# Fitting an antibody Fv to an acidic site on a bacterial VOC domain

Carboxylates and exposed backbone are awkward things to bind. Both are well solvated, so a binder that covers them has to replace the hydrogen bonds they make with water. That is the problem posed by this site on a bacterial VOC domain-containing protein: acidic, threonine-rich loops beside a short helical stretch whose alanines offer a little nonpolar surface.

Target sequence: MPVVGIGGVFFRARDPKALLQWYQSHLGIMTTDDYQWRQAAGPTVFMPFSETTDYFPADKPWMMNFRVTELDALLASLRAAGIDVTTDAAWDTPETGRFARIIDPEGNPVELWEPPAA

Starting Fv: VH: QVQLTESGPGLVAPSQSLSITCTVSGFSLTQYNVHWVRQPPGKGLEWLVVITTTDKKFYNSALKSRLSISKDNSKSQVFLKMNSLQTDDTAMYYCARGDDMFYWGQGTTLTVSS VL: DIELTQSPATLSVTPGDSVSLSCRASQSVFFDLHWYQQKSHESPRLLIKYIFLRISGIPSRFSGSGSGTDFTLSINSVETEDFGMYFCQQDDSYPLTFGGGTKLEIK

Here is the predicted structure of the unmutated complex.
Amino acid sequence: MPVVGIGGVFFRARDPKALLQWYQSHLGIMTTDDYQWRQAAGPTVFMPFSETTDYFPADKPWMMNFRVTELDALLASLRAAGIDVTTDAAWDTPETGRFARIIDPEGNPVELWEPPAA
Amino acid sequence: QVQLTESGPGLVAPSQSLSITCTVSGFSLTQYNVHWVRQPPGKGLEWLVVITTTDKKFYNSALKSRLSISKDNSKSQVFLKMNSLQTDDTAMYYCARGDDMFYWGQGTTLTVSS
Amino acid sequence: DIELTQSPATLSVTPGDSVSLSCRASQSVFFDLHWYQQKSHESPRLLIKYIFLRISGIPSRFSGSGSGTDFTLSINSVETEDFGMYFCQQDDSYPLTFGGGTKLEIK
Repeated sequence: MPVVGIGGVFFRARDPKALLQWYQSHLGIMTTDDYQWRQAAGPTVFMPFSETTDYFPADKPWMMNFRVTELDALLASLRAAGIDVTTDAAWDTPETGRFARIIDPEGNPVELWEPPAA
Repeated sequence: QVQLTESGPGLVAPSQSLSITCTVSGFSLTQYNVHWVRQPPGKGLEWLVVITTTDKKFYNSALKSRLSISKDNSKSQVFLKMNSLQTDDTAMYYCARGDDMFYWGQGTTLTVSS
Repeated sequence: DIELTQSPATLSVTPGDSVSLSCRASQSVFFDLHWYQQKSHESPRLLIKYIFLRISGIPSRFSGSGSGTDFTLSINSVETEDFGMYFCQQDDSYPLTFGGGTKLEIK
């Protein structure tokens, strides 16, 4: 199968350098000089939603979801940094794990996902 | 804290119109779709209508000619109207948040009786 | 419209029994089949979404299975708090529809 994974995510920013630093500082996304990020192995969800979905804002064609370990520790760190964290009982299942949402400095929704333990 | 609260007239005569309001808190109507569902006494659940975050509307096929829905995002209110009421429209009326319908109001009872 | 047929209409059991509640769709609803519980004088409560994804906080004795047109809600070792109504619901296509319900009652 020639397609073996997602090779990159490209998105527009008003201030790309400041936004990248924010992701590095708060989510630990550490890129090389050529913007490569070596992520841990694990599942990636590829799921189109109906255009009427309310799972994420209607004016956003995509929502980034990051796989996380130790979600509670990350949320505590984000809250200590003054970042509003949203959780919802409707999102979590034993089969799919736990979820939280934040908004980056440019208004992009970001979902944080802790999969169930193996 | 997510809450939905239905309010309506309680008792209405046949052939008149129903108007009920769902007042929401803890979320914005620009973020979540809102559904209406009714339940006649001792019977099952019947889905009525959804209004989406972008004001698209989808209706129960059998009731479409009698239903209308609107909302006021700034007041956090969703309005359901049903015309030409009959006694079999007697039911508990619920609003629910989101397409997963996880959060429900406590419901408001409508009795259609002369 | 997609019709959901639940059976049996009533299920009388003793606490500790294991039960299966059936929901059959008039056409395929793919994975868009969900289960709700409703106790007396309460609003419906979502138990399971997308056939088998149990909502956090719902006891593990509840599970869902099935595919396409035939779906099952299973309760392993029924507890007294489980008595009430159970509804399946599809959102594969508009209009959304519910099944007629199964009443789980004490024998």

HC and LC mark the binder's heavy and light chains, and numbering runs sequentially along each chain rather than by an antibody scheme. All structures here are models, so every effect on binding is a prediction rather than a measurement.

In the starting model, HC Asn33, Lys56, Phe58 and Asp99 meet the target loop from Glu51 to Asp54. HC Arg97, Phe102 and Tyr103, LC Lys49 and the CDR-L2 loop engage the target from Asp88 to Thr96. Each variant is built on and compared with the reference, meaning the best design so far.

## HC Asp99Trp + LC Leu53Val + LC Ser56Gly + LC Tyr94Asn

Swapped into the starting design, these substitutions are predicted to impair binding severely. The variant has no reliable placement on the target, so only the old contacts can guide us.

HC Asp99, in CDR-H3, hydrogen bonds through its backbone to target Asp54, despite their like charges. LC Leu53 rests against target Thr93, Glu95 and Thr96, LC Ser56 pairs backbone to backbone with target Asp92, and LC Tyr94 only grazes target Thr52. Tryptophan removes the repulsion but adds bulk, while valine shortens a packing side chain and glycine makes CDR-L2 more flexible. Any of these could be responsible. The reference stays.

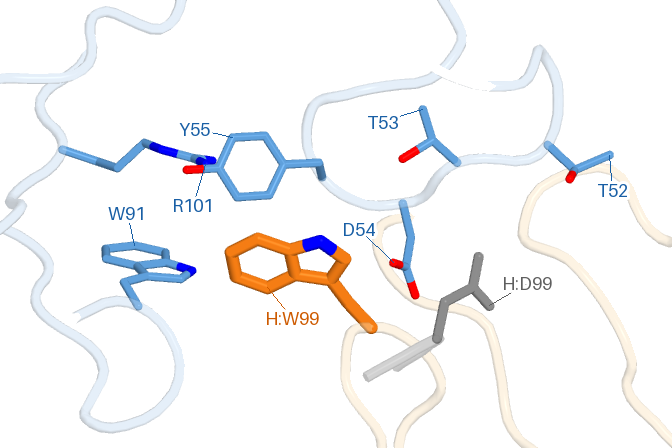
HC Asp99Trp laid onto the earlier pose near target Thr52, Asp54 and Trp91, with the old side chain gray, the new one orange and target residues blue. In every panel, a dashed line is a polar contact in that particular model; only those that persist from model to model count as bonds in the text.

## HC Tyr32Ser + HC Gly98Tyr + HC Asp99Tyr + LC Arg54Tyr

According to the prediction, this set makes the binder far worse at holding the target, and no dependable pose emerges.

In the reference, HC Tyr32 and Gly98 sit just within reach of target Asp54, and LC Arg54 makes a backbone hydrogen bond to target Glu95. Adjacent tyrosines may crowd CDR-H3, particularly where one replaces a glycine, and losing arginine removes positive charge near an acidic surface. The causes cannot be separated, and nothing carries forward.

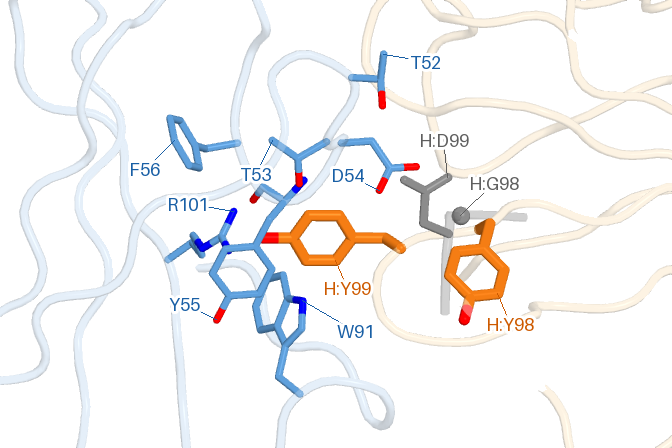
HC Asp99Tyr + HC Gly98Tyr laid onto the earlier pose, with target Thr52 to Phe56, Trp91 and Arg101.

## LC Tyr94Phe

Evaluated computationally, this substitution helps binding. The position lies in CDR-L3, and both rings make only glancing contact with target Thr52.

The contacts do not explain the gain. Phenylalanine might spare the cost of partly burying a hydroxyl, but that is conjecture. This variant becomes the reference.

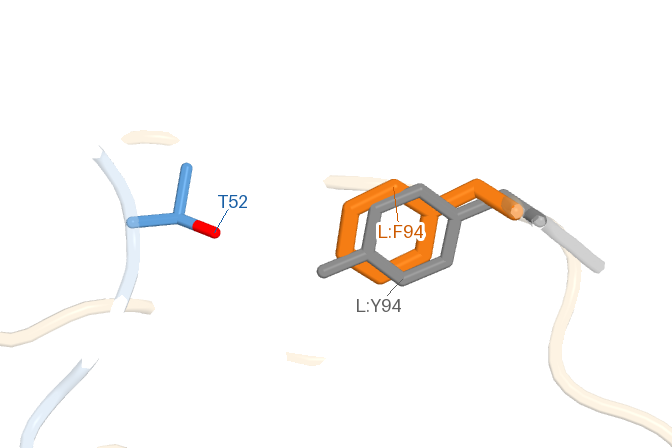
LC Tyr94Phe beside target Thr52.

## HC Gln31Asp + HC Tyr32Lys

This CDR-H1 double mutant is classed as affinity-enhancing in the prediction. HC Tyr32 only brushes target Asp54, Asp88 and Trp91, whereas Lys32 lies against Asp54 and hydrogen bonds to its backbone. HC position 31 stays at the fringe of Asp54 with either side chain.

A flexible, positively charged donor suits an acidic loop with exposed carbonyls, so lysine is the likelier contributor, although it is not tested alone. Both substitutions join the reference.

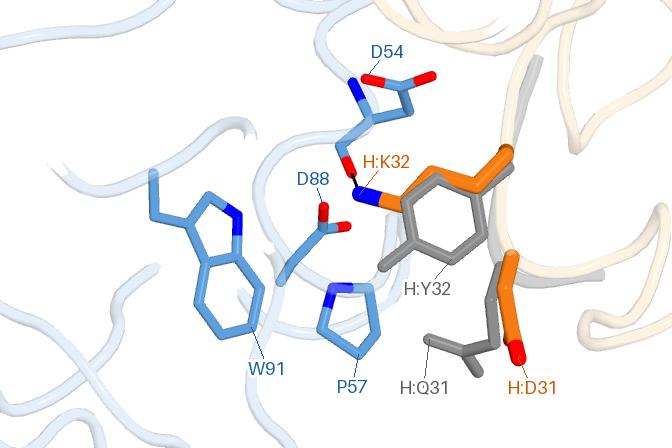
HC Tyr32Lys + HC Gln31Asp with target Asp54, Pro57, Asp88 and Trp91.

## HC Asn33Lys + HC Phe102Trp

The predicted grip of this variant loosens drastically, and the model cannot settle on a binding mode.

HC Asn33 hydrogen bonds to the backbone of target Thr52, and it both lies against Asp54 and bonds to it through its own backbone. Lysine has an appealing charge but is probably too long to reproduce that geometry. HC Phe102 covers target Ala89 and Ala90, where tryptophan's larger ring may not fit. Either could be the cause, and neither is kept.

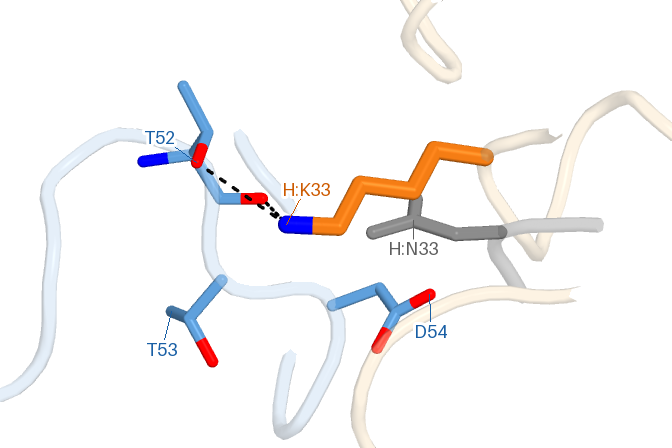
HC Asn33Lys next to target Thr52, Thr53 and Asp54.

## LC Ile55Met

Placed in the reference, this substitution leaves predicted binding essentially unaltered. LC Ile55, in CDR-L2, skims target Ala89, Ala90, Asp92 and Thr93. Methionine reaches far enough to settle against Ala90, but neighboring LC Ser56 loses its packing against target Asp92. The gain and loss may cancel, and the reference keeps isoleucine.

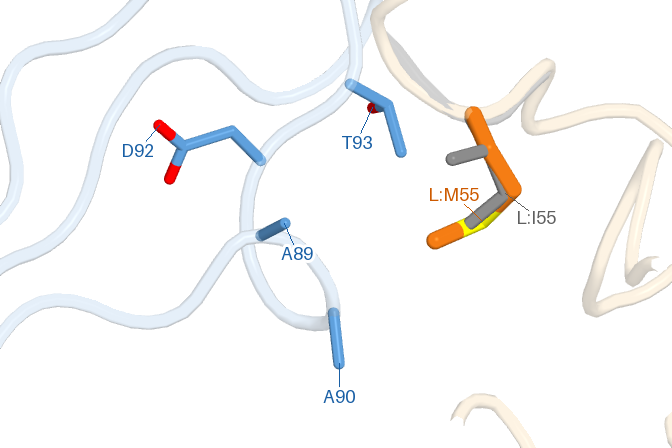
LC Ile55Met with target Ala89, Ala90, Asp92 and Thr93.

## HC Phe58Tyr

By the prediction, this substitution makes the binder no better or worse at holding the target. Either ring at this CDR-H2 position rests on target Thr52, and the added hydroxyl finds no target partner. The ring appears to provide the contact, and phenylalanine stays.

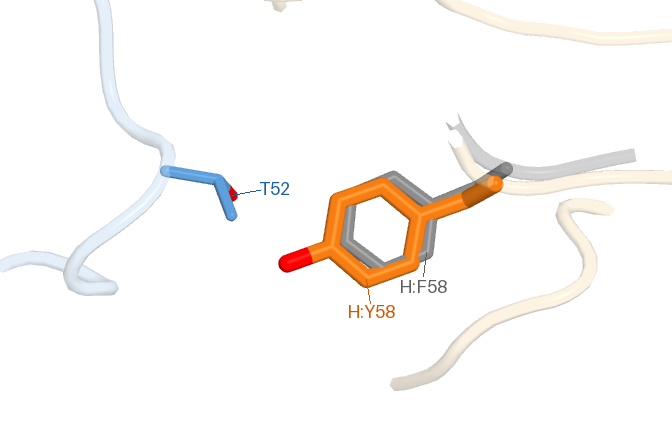
HC Phe58Tyr beside target Thr52.

## HC Thr52Asn + HC Phe102Val + LC Arg54Lys + LC Ser56Pro

In the computed evaluation, this combination hurts binding badly, leaving no credible pose.

HC Thr52 and LC Arg54 have only marginal contacts in the current reference. LC Ser56, however, hydrogen bonds to the backbone of target Asp92 through both main chain and side chain, and proline has neither an amide hydrogen nor a hydroxyl. Valine at HC 102 also gives up the broad ring over target Ala89 and Ala90. These are the leading suspects, and the set is dropped.

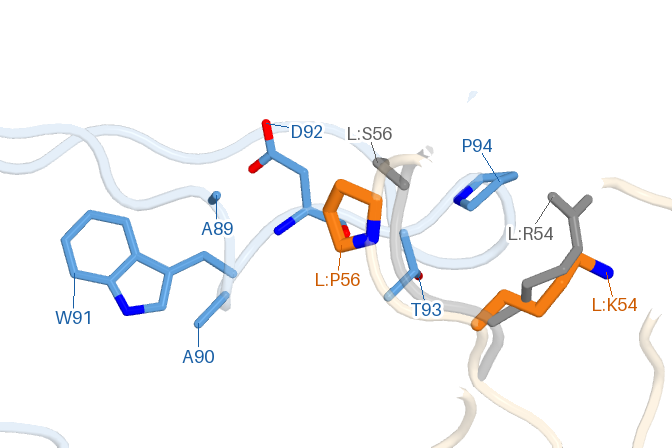
LC Ser56Pro + LC Arg54Lys laid onto the earlier pose, with target Ala89 to Pro94.

## HC Phe58Ile + HC Phe102Leu

This pair is classed as strongly affinity-reducing in the prediction, with no trustworthy model of the complex.

HC Phe58 lies against target Thr52, and HC Phe102 against target Ala89 and Ala90. The replacements remain hydrophobic but exchange flat rings for branched chains. That suggests shape matters at one or both positions beyond simple hydrophobicity. Both phenylalanines remain.

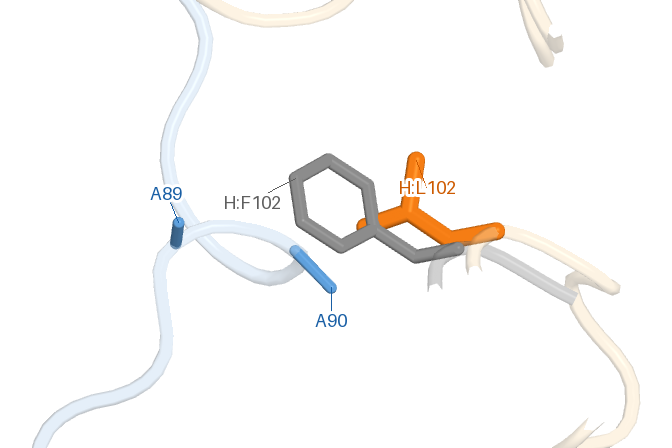
HC Phe102Leu at target Ala89 and Ala90.

## HC Lys56Met + HC Phe102Tyr + LC Phe52Met + LC Leu53Phe

This variant's modeled grip on the target loosens. HC Met56 touches target Thr52 but gives up the salt bridge from Lys56 to target Glu51. LC Ser56 also loses a hydrogen bond to the backbone of target Asp92.

The other contacts persist: HC Tyr102 covers target Ala89 and Ala90, LC Phe53 meets Thr93, Glu95 and Thr96, and LC Met52 remains peripheral to Glu95. The lost polar interactions are the most plausible explanation, and the reference stands.

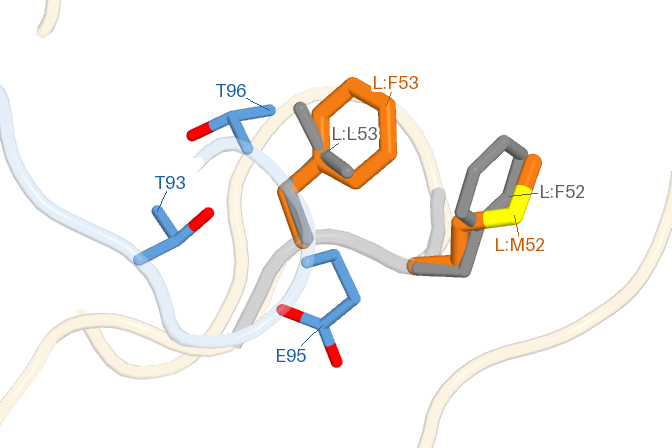
LC Leu53Phe + LC Phe52Met with target Thr93, Glu95 and Thr96.

## HC Tyr103Phe + LC Phe52Tyr

Introduced into the reference, these substitutions impair predicted binding. HC Tyr103 hydrogen bonds to target Asp88 and lies against it, while phenylalanine, lacking the hydroxyl, only grazes Asp88 and Ala89. Elsewhere, the salt bridge between HC Lys56 and target Glu51 disappears. LC position 52 stays at the edge of target Glu95.

Unlike the hydroxyl removed at LC 94, this one has a carboxylate partner, which probably makes it costly to lose. The pair is not kept.

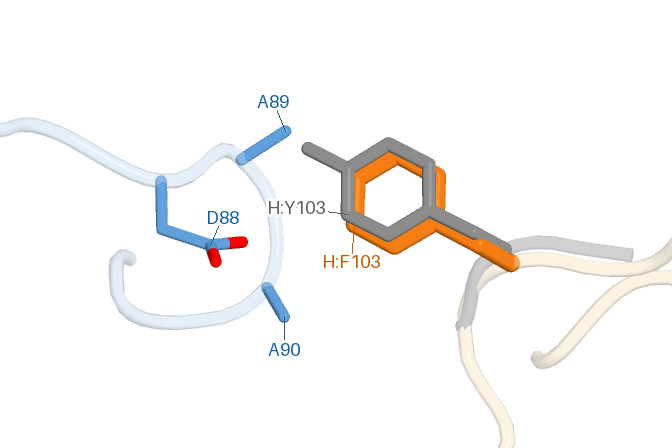
HC Tyr103Phe near target Asp88, Ala89 and Ala90.

## LC Phe31Leu + LC Phe52Tyr + LC Ile55Met + LC Leu96Trp

The prediction has this set making the binder better at holding the target. LC Met55 again gains contact with target Ala90 as LC Ser56 loses its packing against Asp92. LC Tyr52 only skims target Glu95, and LC 31 (CDR-L1) and 96 (CDR-L3) have no persistent target contact before or after.

Since LC Ile55Met is neutral alone, the contacts do not account for the improvement. An indirect effect on loop shape or chain pairing is possible. All four substitutions enter the reference.

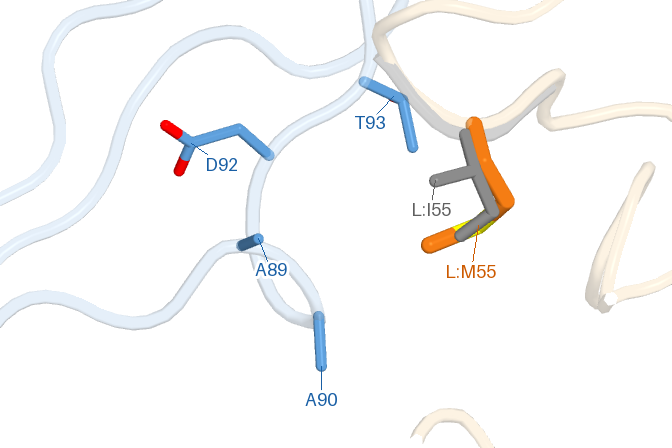
LC Ile55Met among target Ala89, Ala90, Asp92 and Thr93.

## HC Lys56Asp + HC Asp99Tyr + HC Tyr103Asp + LC Tyr52Ile

Assessed in the model, this combination hurts binding. HC Asp56 and Asp103 both fall out of steady contact, forfeiting the salt bridge to target Glu51 and the hydrogen bond to target Asp88. Each puts an acid where the partner is also acidic.

HC Tyr99 keeps the backbone hydrogen bond to target Asp54, removes the like-charge pairing and spreads over target Ser50, Thr52 and Thr53. LC Ile52 remains marginal. An aromatic can therefore be accommodated at HC 99, but any benefit seems outweighed by the losses. The reference is unchanged.

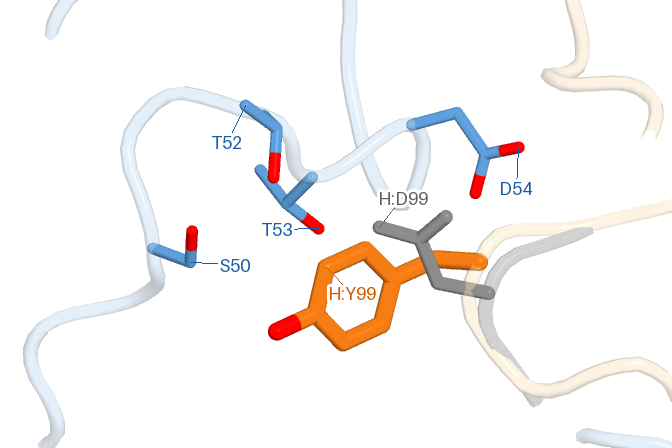
HC Asp99Tyr with target Ser50, Thr52, Thr53 and Asp54.

## HC Thr52Ser + HC Lys56Asn + HC Arg97Tyr + HC Phe102Leu

The predicted classification for this mutant is strongly affinity-reducing, and its position on the target is unresolved.

HC Thr52 is peripheral, but HC Lys56 and Arg97 form salt bridges with target Glu51 and Asp88, respectively, which neutral replacements cannot supply. Leucine also removes the ring over target Ala89 and Ala90. Their combined loss probably explains the result, and none is retained.

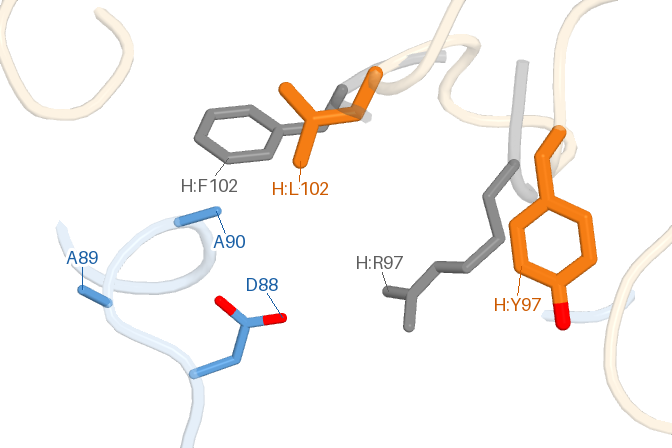
HC Phe102Leu + HC Arg97Tyr with target Asp88, Ala89 and Ala90.

## HC Val34Ile + HC Met101Leu + HC Phe102Tyr + LC Val29Ile

The computed grip of this variant neither tightens nor loosens appreciably. HC 34, HC 101 and LC 29 have no lasting target contact with either side chain. HC Tyr102 covers target Ala89 and Ala90 as phenylalanine does, suggesting that the position tolerates a hydroxyl when the ring is preserved. The reference stays.

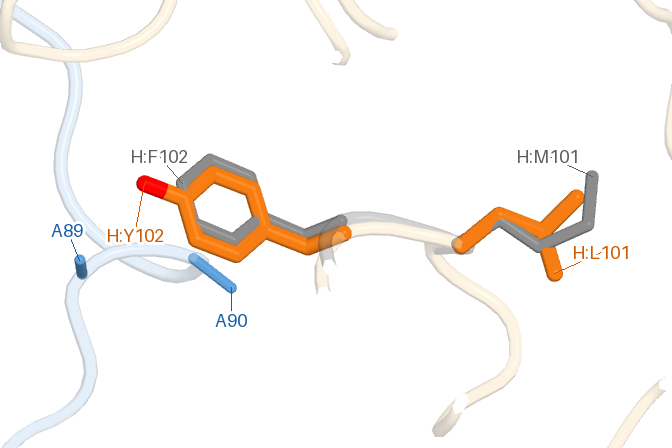
HC Phe102Tyr + HC Met101Leu near target Ala89 and Ala90.

## The resulting design

The best design carries HC Gln31Asp + HC Tyr32Lys + LC Phe31Leu + LC Phe52Tyr + LC Ile55Met + LC Tyr94Phe + LC Leu96Trp. It is predicted to bind far better than the starting Fv, with moderate confidence in the modeled interface.

Final Fv: VH: QVQLTESGPGLVAPSQSLSITCTVSGFSLTDKNVHWVRQPPGKGLEWLVVITTTDKKFYNSALKSRLSISKDNSKSQVFLKMNSLQTDDTAMYYCARGDDMFYWGQGTTLTVSS VL: DIELTQSPATLSVTPGDSVSLSCRASQSVFLDLHWYQQKSHESPRLLIKYIYLRMSGIPSRFSGSGSGTDFTLSINSVETEDFGMYFCQQDDSFPWTFGGGTKLEIK

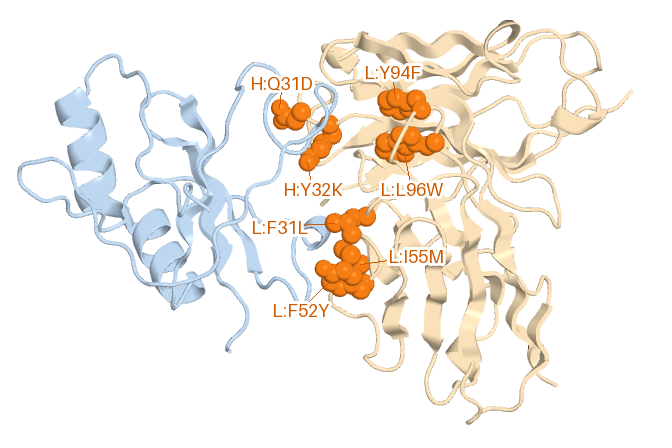
The final complex, with the target pale blue, the binder pale orange and side chains that differ from the start as orange spheres.

## What this target wants

The predictions favor cations and hydrogen-bond donors facing the target's acids: HC Lys56 at Glu51, and HC Arg97 and Tyr103 at Asp88. Along the target's Thr52 to Asp54 stretch, they favor compact HC Asn33, phenylalanine or tyrosine at HC 58, and HC Lys32, which still lies against Asp54 in the final model although its hydrogen bond does not persist. HC 99 bonds to Asp54 through its backbone, and its best side chain remains unsettled.

Over target Ala89 and Ala90, the models favor phenylalanine or tyrosine at HC 102. Every variant with valine, leucine or tryptophan there fares far worse, though always alongside other substitutions. The light chain completes the interface with LC Lys49 and Met55 at target Ala90, LC Ser56 at the Asp92 backbone, and hydrophobic LC Leu53 against Glu95 and Thr96.

The predictions argue against neutralizing the salt bridges, replacing donors with acids opposite target carboxylates, removing the HC Tyr103 hydroxyl or putting proline at LC 56, though these lessons also come from combined substitutions. The predicted gains all come from changing positions with little or no initial contact while leaving the established anchors in place.